User: A tryptophan lies among valines, a methionine and a phenylalanine at this site on a bacterial OmpR/PhoB-type domain-containing protein. How does my 83-residue minibinder meet it?

Target sequence: MAQETSLQLADLRLDLIRRRVERGSQRIDLTAKEFALLEMLLRRQGEVLPKSLIASQVWDMNFDSDTNVIEVAIRRLRLKIDDDFPNKLIHTVRGMGYVLEERQA

Starting binder: PPEWMDKLAEYVKANTLDDDSVMLYGVALANRLKAGDKELKKAVSEEDFERLLRIYEKAVKAEEITEEDWAFLRRLFKKIFGQ

Predicted structure:
């Protein structure tokens, strides 16, 4: 029985039961889609996820001709979970997609 | 027409479009219009297109999307897809 009650990377914690997100001691308020995006990134942490995969799994849509839609979504998620923190967790891999992982500064 | 436009039309007609998606569809619509979609250009006035482009720029720069911006986007989608 996989009892996943939370997902973690570094000081980022996502509570699957209460649908709460914390970075360090700070609670972060996410919308339903932002939560789903972060959950996908956490479940597949360390894996570079293409924009088209993110669009299809989080939004159940094909945005291929408008790839900056996912860039907008990622940038706005960064605003909430990364921008105010020195240790950035969401990373762009140019030409490939996005990965959630801890990197050395 | 792309599949996301059919989905947007469906959500508009069913009145089920959530706020999380409103801005992203606005960005997608702006990109389609910027690329010169002839059918969309017929349905969107120059004034509405210019306002959509201003919201597009705000979204891309991660600037605040105001309640007035949300209301405009929803009205625009209704004009295009809800008639």

Model: The structures and binding effects discussed here are inferred by computation, not observed. The binder's helix 2 sets L24 against target W59 and its hydrophobic neighbours. Helix 1 meets the target loop carrying M61 and F63, while helix 4 and the following loop reach target R75 and R76. Each candidate is compared with the baseline, the best design so far.

User: What about Y25→F with V44→L? Y25 in helix 2 rests on target M61, and loop residue V44 has no lasting contact.

Model: Predicted affinity decreases sharply, and no reliable binding position emerges. The original contacts don't explain so large a loss from such mild replacements.

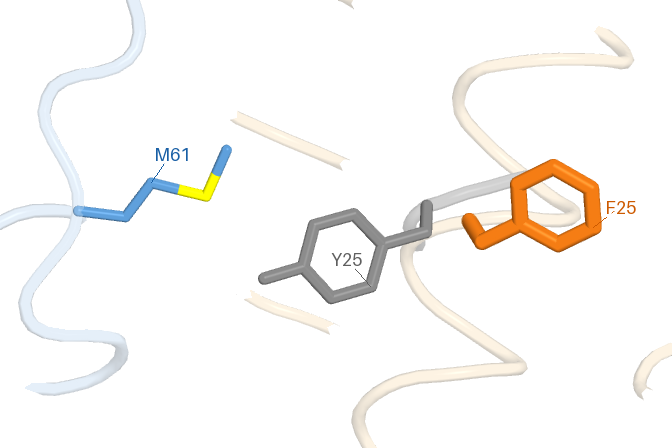
Y25→F beside target M61, with the old side chain gray, the new one orange and target residues blue. Here and below, any dashes link polar atoms that lie close in one sampled model; the text goes by what most predictions agree on, which may be fewer bonds.

User: And K61→E with A62→Q? K61 in helix 4 grazes target R75, and loop residue A62 lies against it.

Model: Predicted binding is much weaker, with no dependable placement. Glutamine may be too large beside the arginine, though the charge reversal could also matter.

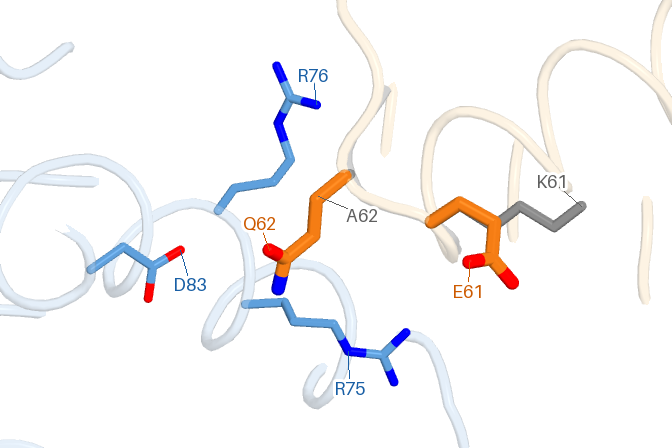
K61→E and A62→Q with target R75, R76 and D83.

User: L24 touches target W59, V69, V72 and A73, and the backbone of loop residue E63 hydrogen-bonds to target R76. What do L24→V and E63→K do?

Model: They are predicted to diminish binding greatly, leaving the complex uncertain. Valine may underfill the hydrophobic patch, and the target's arginines may repel lysine.

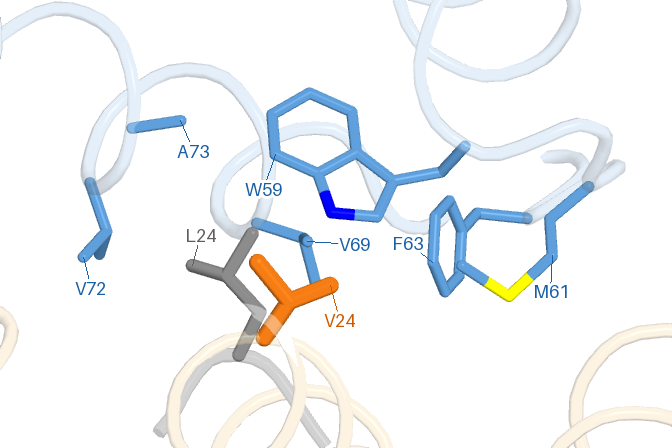
L24→V with target W59, M61, F63, V69, V72 and A73.

User: How about V60→W with E63→Y? V60 in helix 4 only brushes target N68, V72 and R75.

Model: Predicted affinity decreases. W60 contacts target E71 and V72 and bonds through its backbone to target R75, while Y63 keeps the backbone bond to target R76. However, binder Y56 loses its hydrogen bond to target N68, and binder A62 slips off target R75. The added bulk may displace its neighbours.

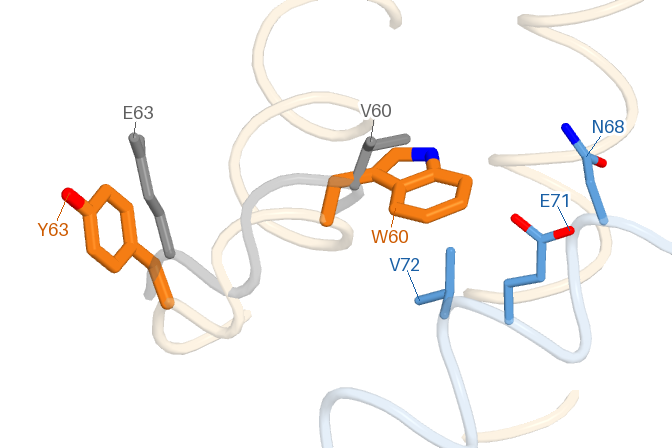
V60→W and E63→Y with target N68, E71 and V72.

User: What of D6→P in helix 1 and W70→L in helix 5? Neither old residue touches the target consistently.

Model: The pair is predicted to boost binding and becomes the baseline. Neither new residue makes steady contact, but binder D18 gains a salt bridge to target K33, while binder A62 loosens from target R75. The effect is presumably indirect, perhaps through the binder's fold.

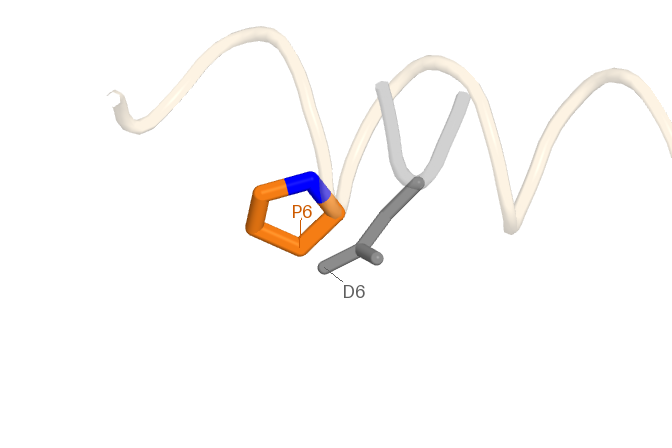
D6→P, with no target residue close enough to draw.

User: M23 in helix 2 leans on target R76, which also hydrogen-bonds to the backbone of A59 in helix 4. What follows from M23→N and A59→Y?

Model: Predicted binding is far weaker, and the binder finds no clear position. Asparagine may offer the arginine less nonpolar support, or tyrosine may crowd it.

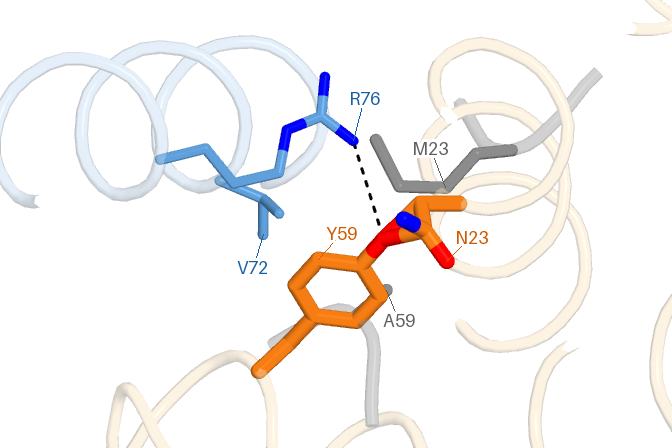
M23→N and A59→Y with target V72 and R76.

User: And Y25→W with A59→Q, changing the residues that meet target M61 and R76?

Model: This candidate is predicted to be very harmful and yields no trustworthy complex. Both side chains grow, so crowding at either position is plausible.

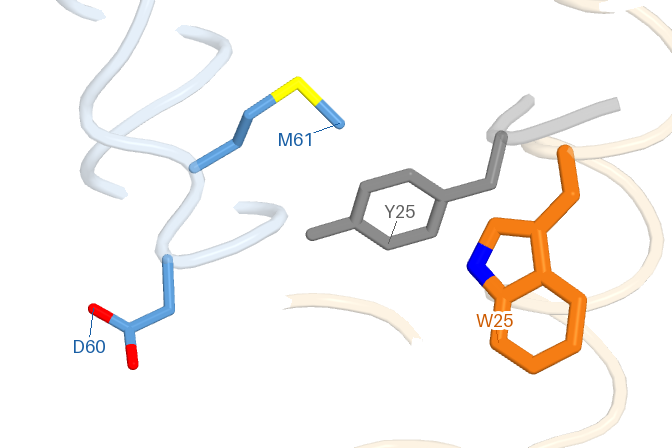
Y25→W with target D60 and M61.

User: W4 in helix 1 lies on target F63, and loop residue D18 pairs with target K33. What about W4→E and D18→W?

Model: Predicted affinity decreases steeply. Neither new residue holds a contact, and a new salt bridge from binder R32 to target D66 doesn't compensate. Losing both hydrophobic packing and the original charge pair is the likely cost.

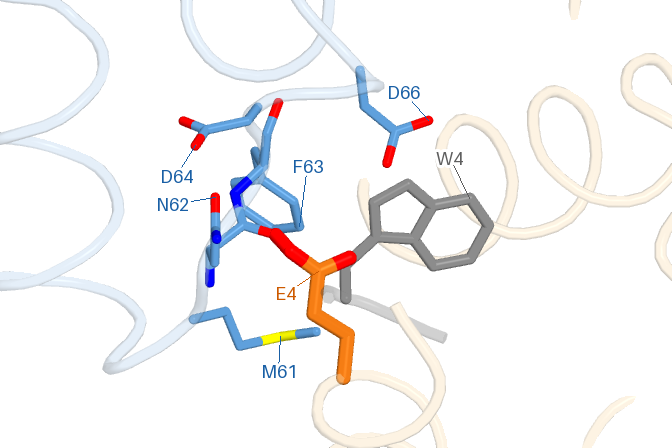
W4→E with target M61, N62, F63, D64 and D66.

User: In helix 2, S21 skims target K33 and W59, and A28 touches target F63. How do S21→A and A28→L fare?

Model: They are predicted to diminish binding substantially. A21 has no stable contact, and L28 reaches target F63, D66 and V69, but binder D18 loses its salt bridge. Leucine may act as a wedge where the helix needs to lie close.

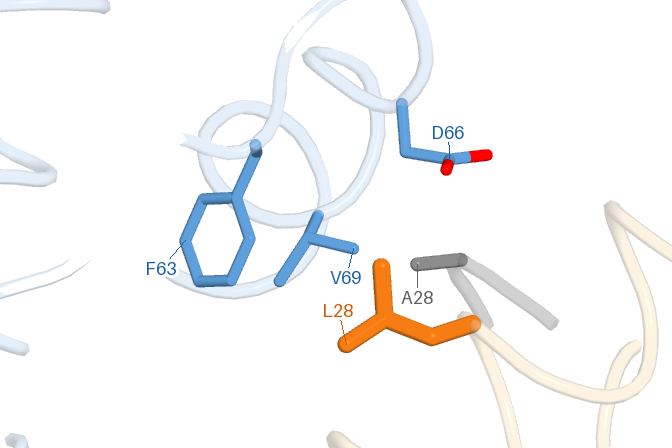
A28→L with target F63, D66 and V69.

User: What about D20→N with A62→E? D20 in helix 2 hydrogen-bonds to target T31 and touches target K33, near the like charge of target E34. A62 now just grazes target R75, R76 and L79.

Model: Predicted binding is much weaker, with no settled arrangement. Aspartate's charge may suit target K33 despite the nearby glutamate, or binder position 62 may lack room.

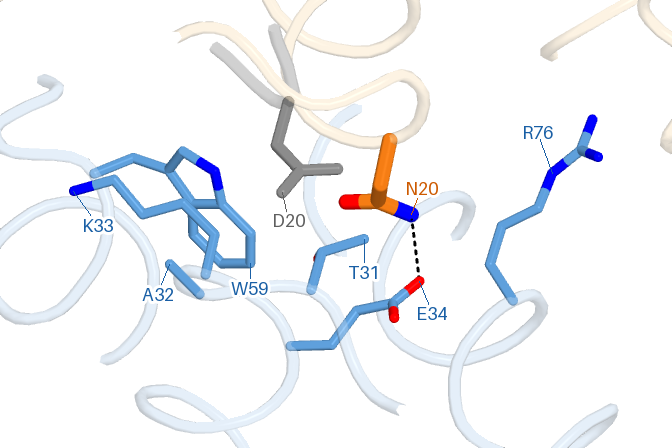
D20→N with target T31, A32, K33, E34, W59 and R76.

User: And W4→I with Y25→M, where the aromatic rings meet target F63 and M61 respectively?

Model: The pair is predicted to be harmless but offers no gain, so the baseline stays. Both replacements keep those partners while nearby contacts shift, suggesting that nonaromatic hydrophobic side chains can serve here.

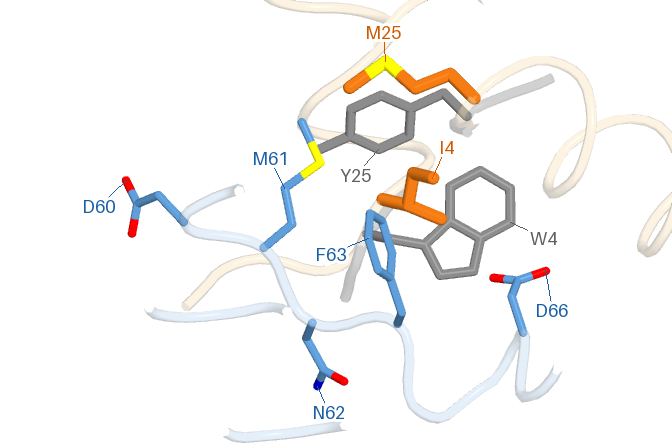
W4→I and Y25→M with target D60, M61, N62, F63 and D66.

User: What happens with D18→E and L24→Y? D18 bridges to target K33, and L24 currently touches target W59, V69 and V72.

Model: Predicted affinity increases, and both replacements join the baseline. Y24 keeps leucine's partners and adds target K33 and A73, while binder D20 gains a hydrogen bond to the backbone of target K33. E18 gives up the salt bridge. Tyrosine probably fills the patch more fully, although no candidate tests it alone.

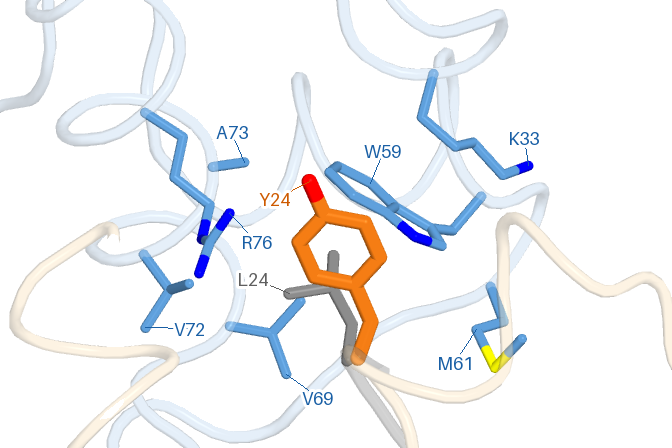
L24→Y with target K33, W59, M61, V69, V72, A73 and R76.

User: A59 and E63 both bond to target R76 through their backbones. What about A59→Y with E63→F?

Model: Predicted affinity decreases greatly, and the binder's placement becomes unreliable. Backbone bonds need a close approach, which large rings may obstruct.

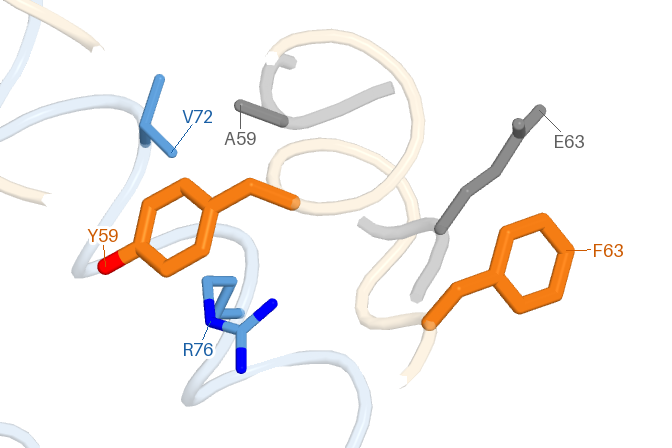
A59→Y and E63→F with target V72 and R76.

User: And D20→R with A28→G? D20 meets target T31 and K33, and A28 meets target F63.

Model: This is predicted to be severely harmful, with no convincing bound structure. Arginine may be repelled by target K33, while glycine removes a packing methyl group and can destabilize helices.

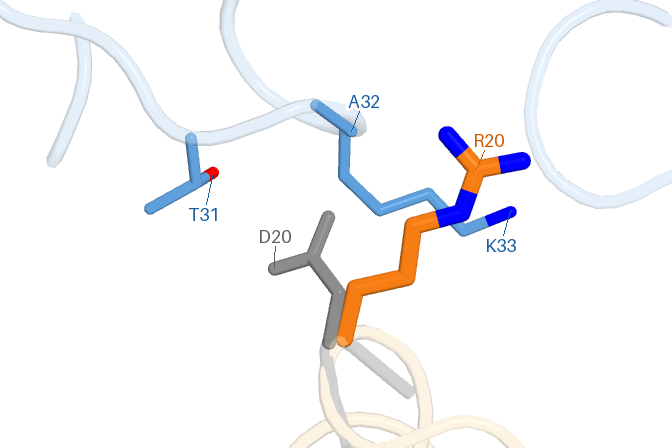
D20→R laid onto the earlier design's pose, with target T31, A32 and K33.

User: How about D69→E and A71→E, in helix 5 with no regular target contact?

Model: Predicted binding is essentially unchanged, and the baseline is kept. Binder N31 loses its contact with target T67, but neither glutamate engages the target, which probably explains the indifference.

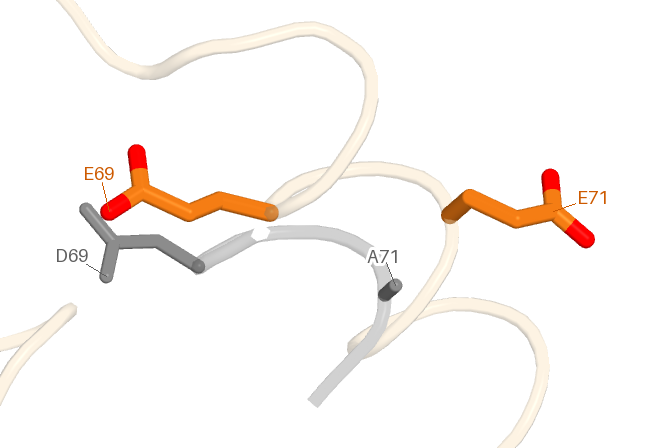
D69→E and A71→E, with no target residue near enough to show.

User: E3 in helix 1 touches target M61 and hydrogen-bonds to the backbone of target N62. K58 in helix 4 scarcely reaches target R76. What do E3→L and K58→H do?

Model: Predicted binding is weaker. H58 gains a backbone bond to target R76, but L3 merely rests against target N62, and binder K7 leaves target M61. Leucine's side chain cannot hydrogen-bond, which may loosen the hold on that loop.

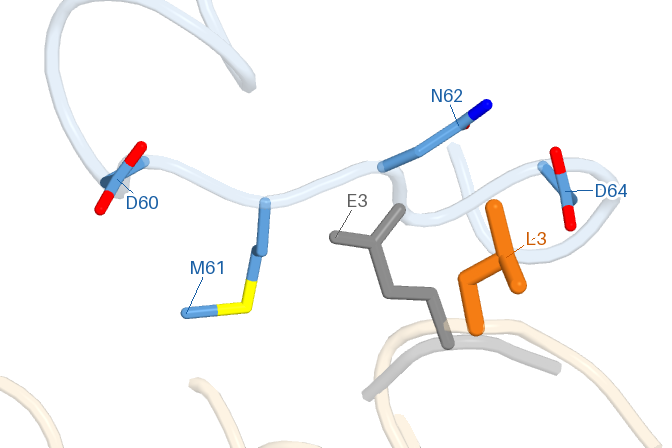
E3→L with target D60, M61, N62 and D64.

User: What of N31→Q with A62→G? N31 in helix 2 contacts target T67, and A62 sits against target R75 and R76.

Model: They are predicted to diminish binding. Q31 keeps target T67 and adds a hydrogen bond to target N68, but G62 only brushes target R76 and L79. Lost packing and a floppier loop may outweigh the new bond.

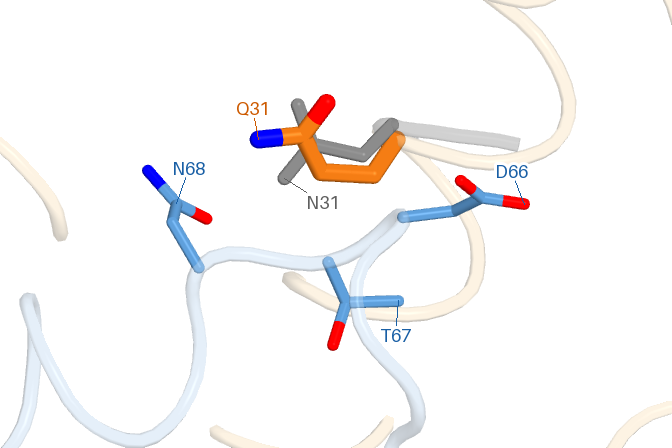
N31→Q with target D66, T67 and N68.

User: Which design comes out best overall?

Model: The one carrying D6→P, D18→E, L24→Y and W70→L, whose predicted binding is far stronger than the starting binder's.

Its sequence: PPEWMPKLAEYVKANTLEDDSVMYYGVALANRLKAGDKELKKAVSEEDFERLLRIYEKAVKAEEITEEDLAFLRRLFKKIFGQ

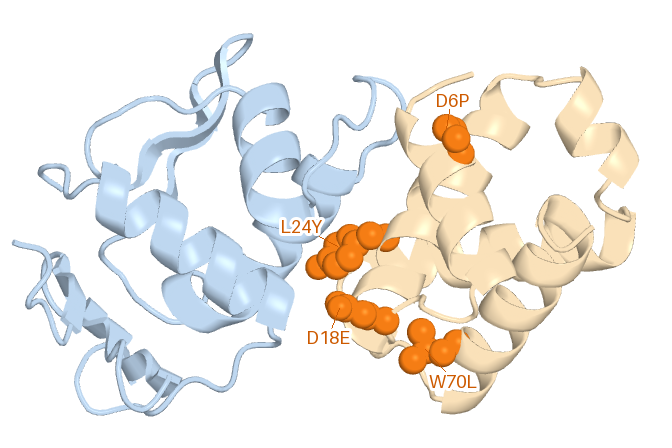
The whole final complex, with the target pale blue, the binder pale orange and side chains that differ from the start as orange spheres.

User: So what does this target want from a binder?

Model: Replacements come in pairs here, so individual preferences are inferences. The predictions favor a large side chain at binder position 24, with tyrosine the best of those tried, covering target K33, W59, V69, V72 and A73. They favor aspartate at binder position 20 beside target T31 and K33, and glutamate at position 3 for the backbone of target N62.

Target M61 and F63 appear to want hydrophobic partners at binder positions 4 and 25, where tryptophan with tyrosine and isoleucine with methionine do about equally well. Alanine is favored at binder position 28, against target F63, and at positions 59 and 62, where the binder's backbone approaches target R76.

The predictions argue against bulk at those alanines, glycine at 28 or 62, a smaller residue at 24, a charge at 4 and loss of the negative charge at 20. Extra contacts are no assurance of stronger predicted binding when they displace existing ones.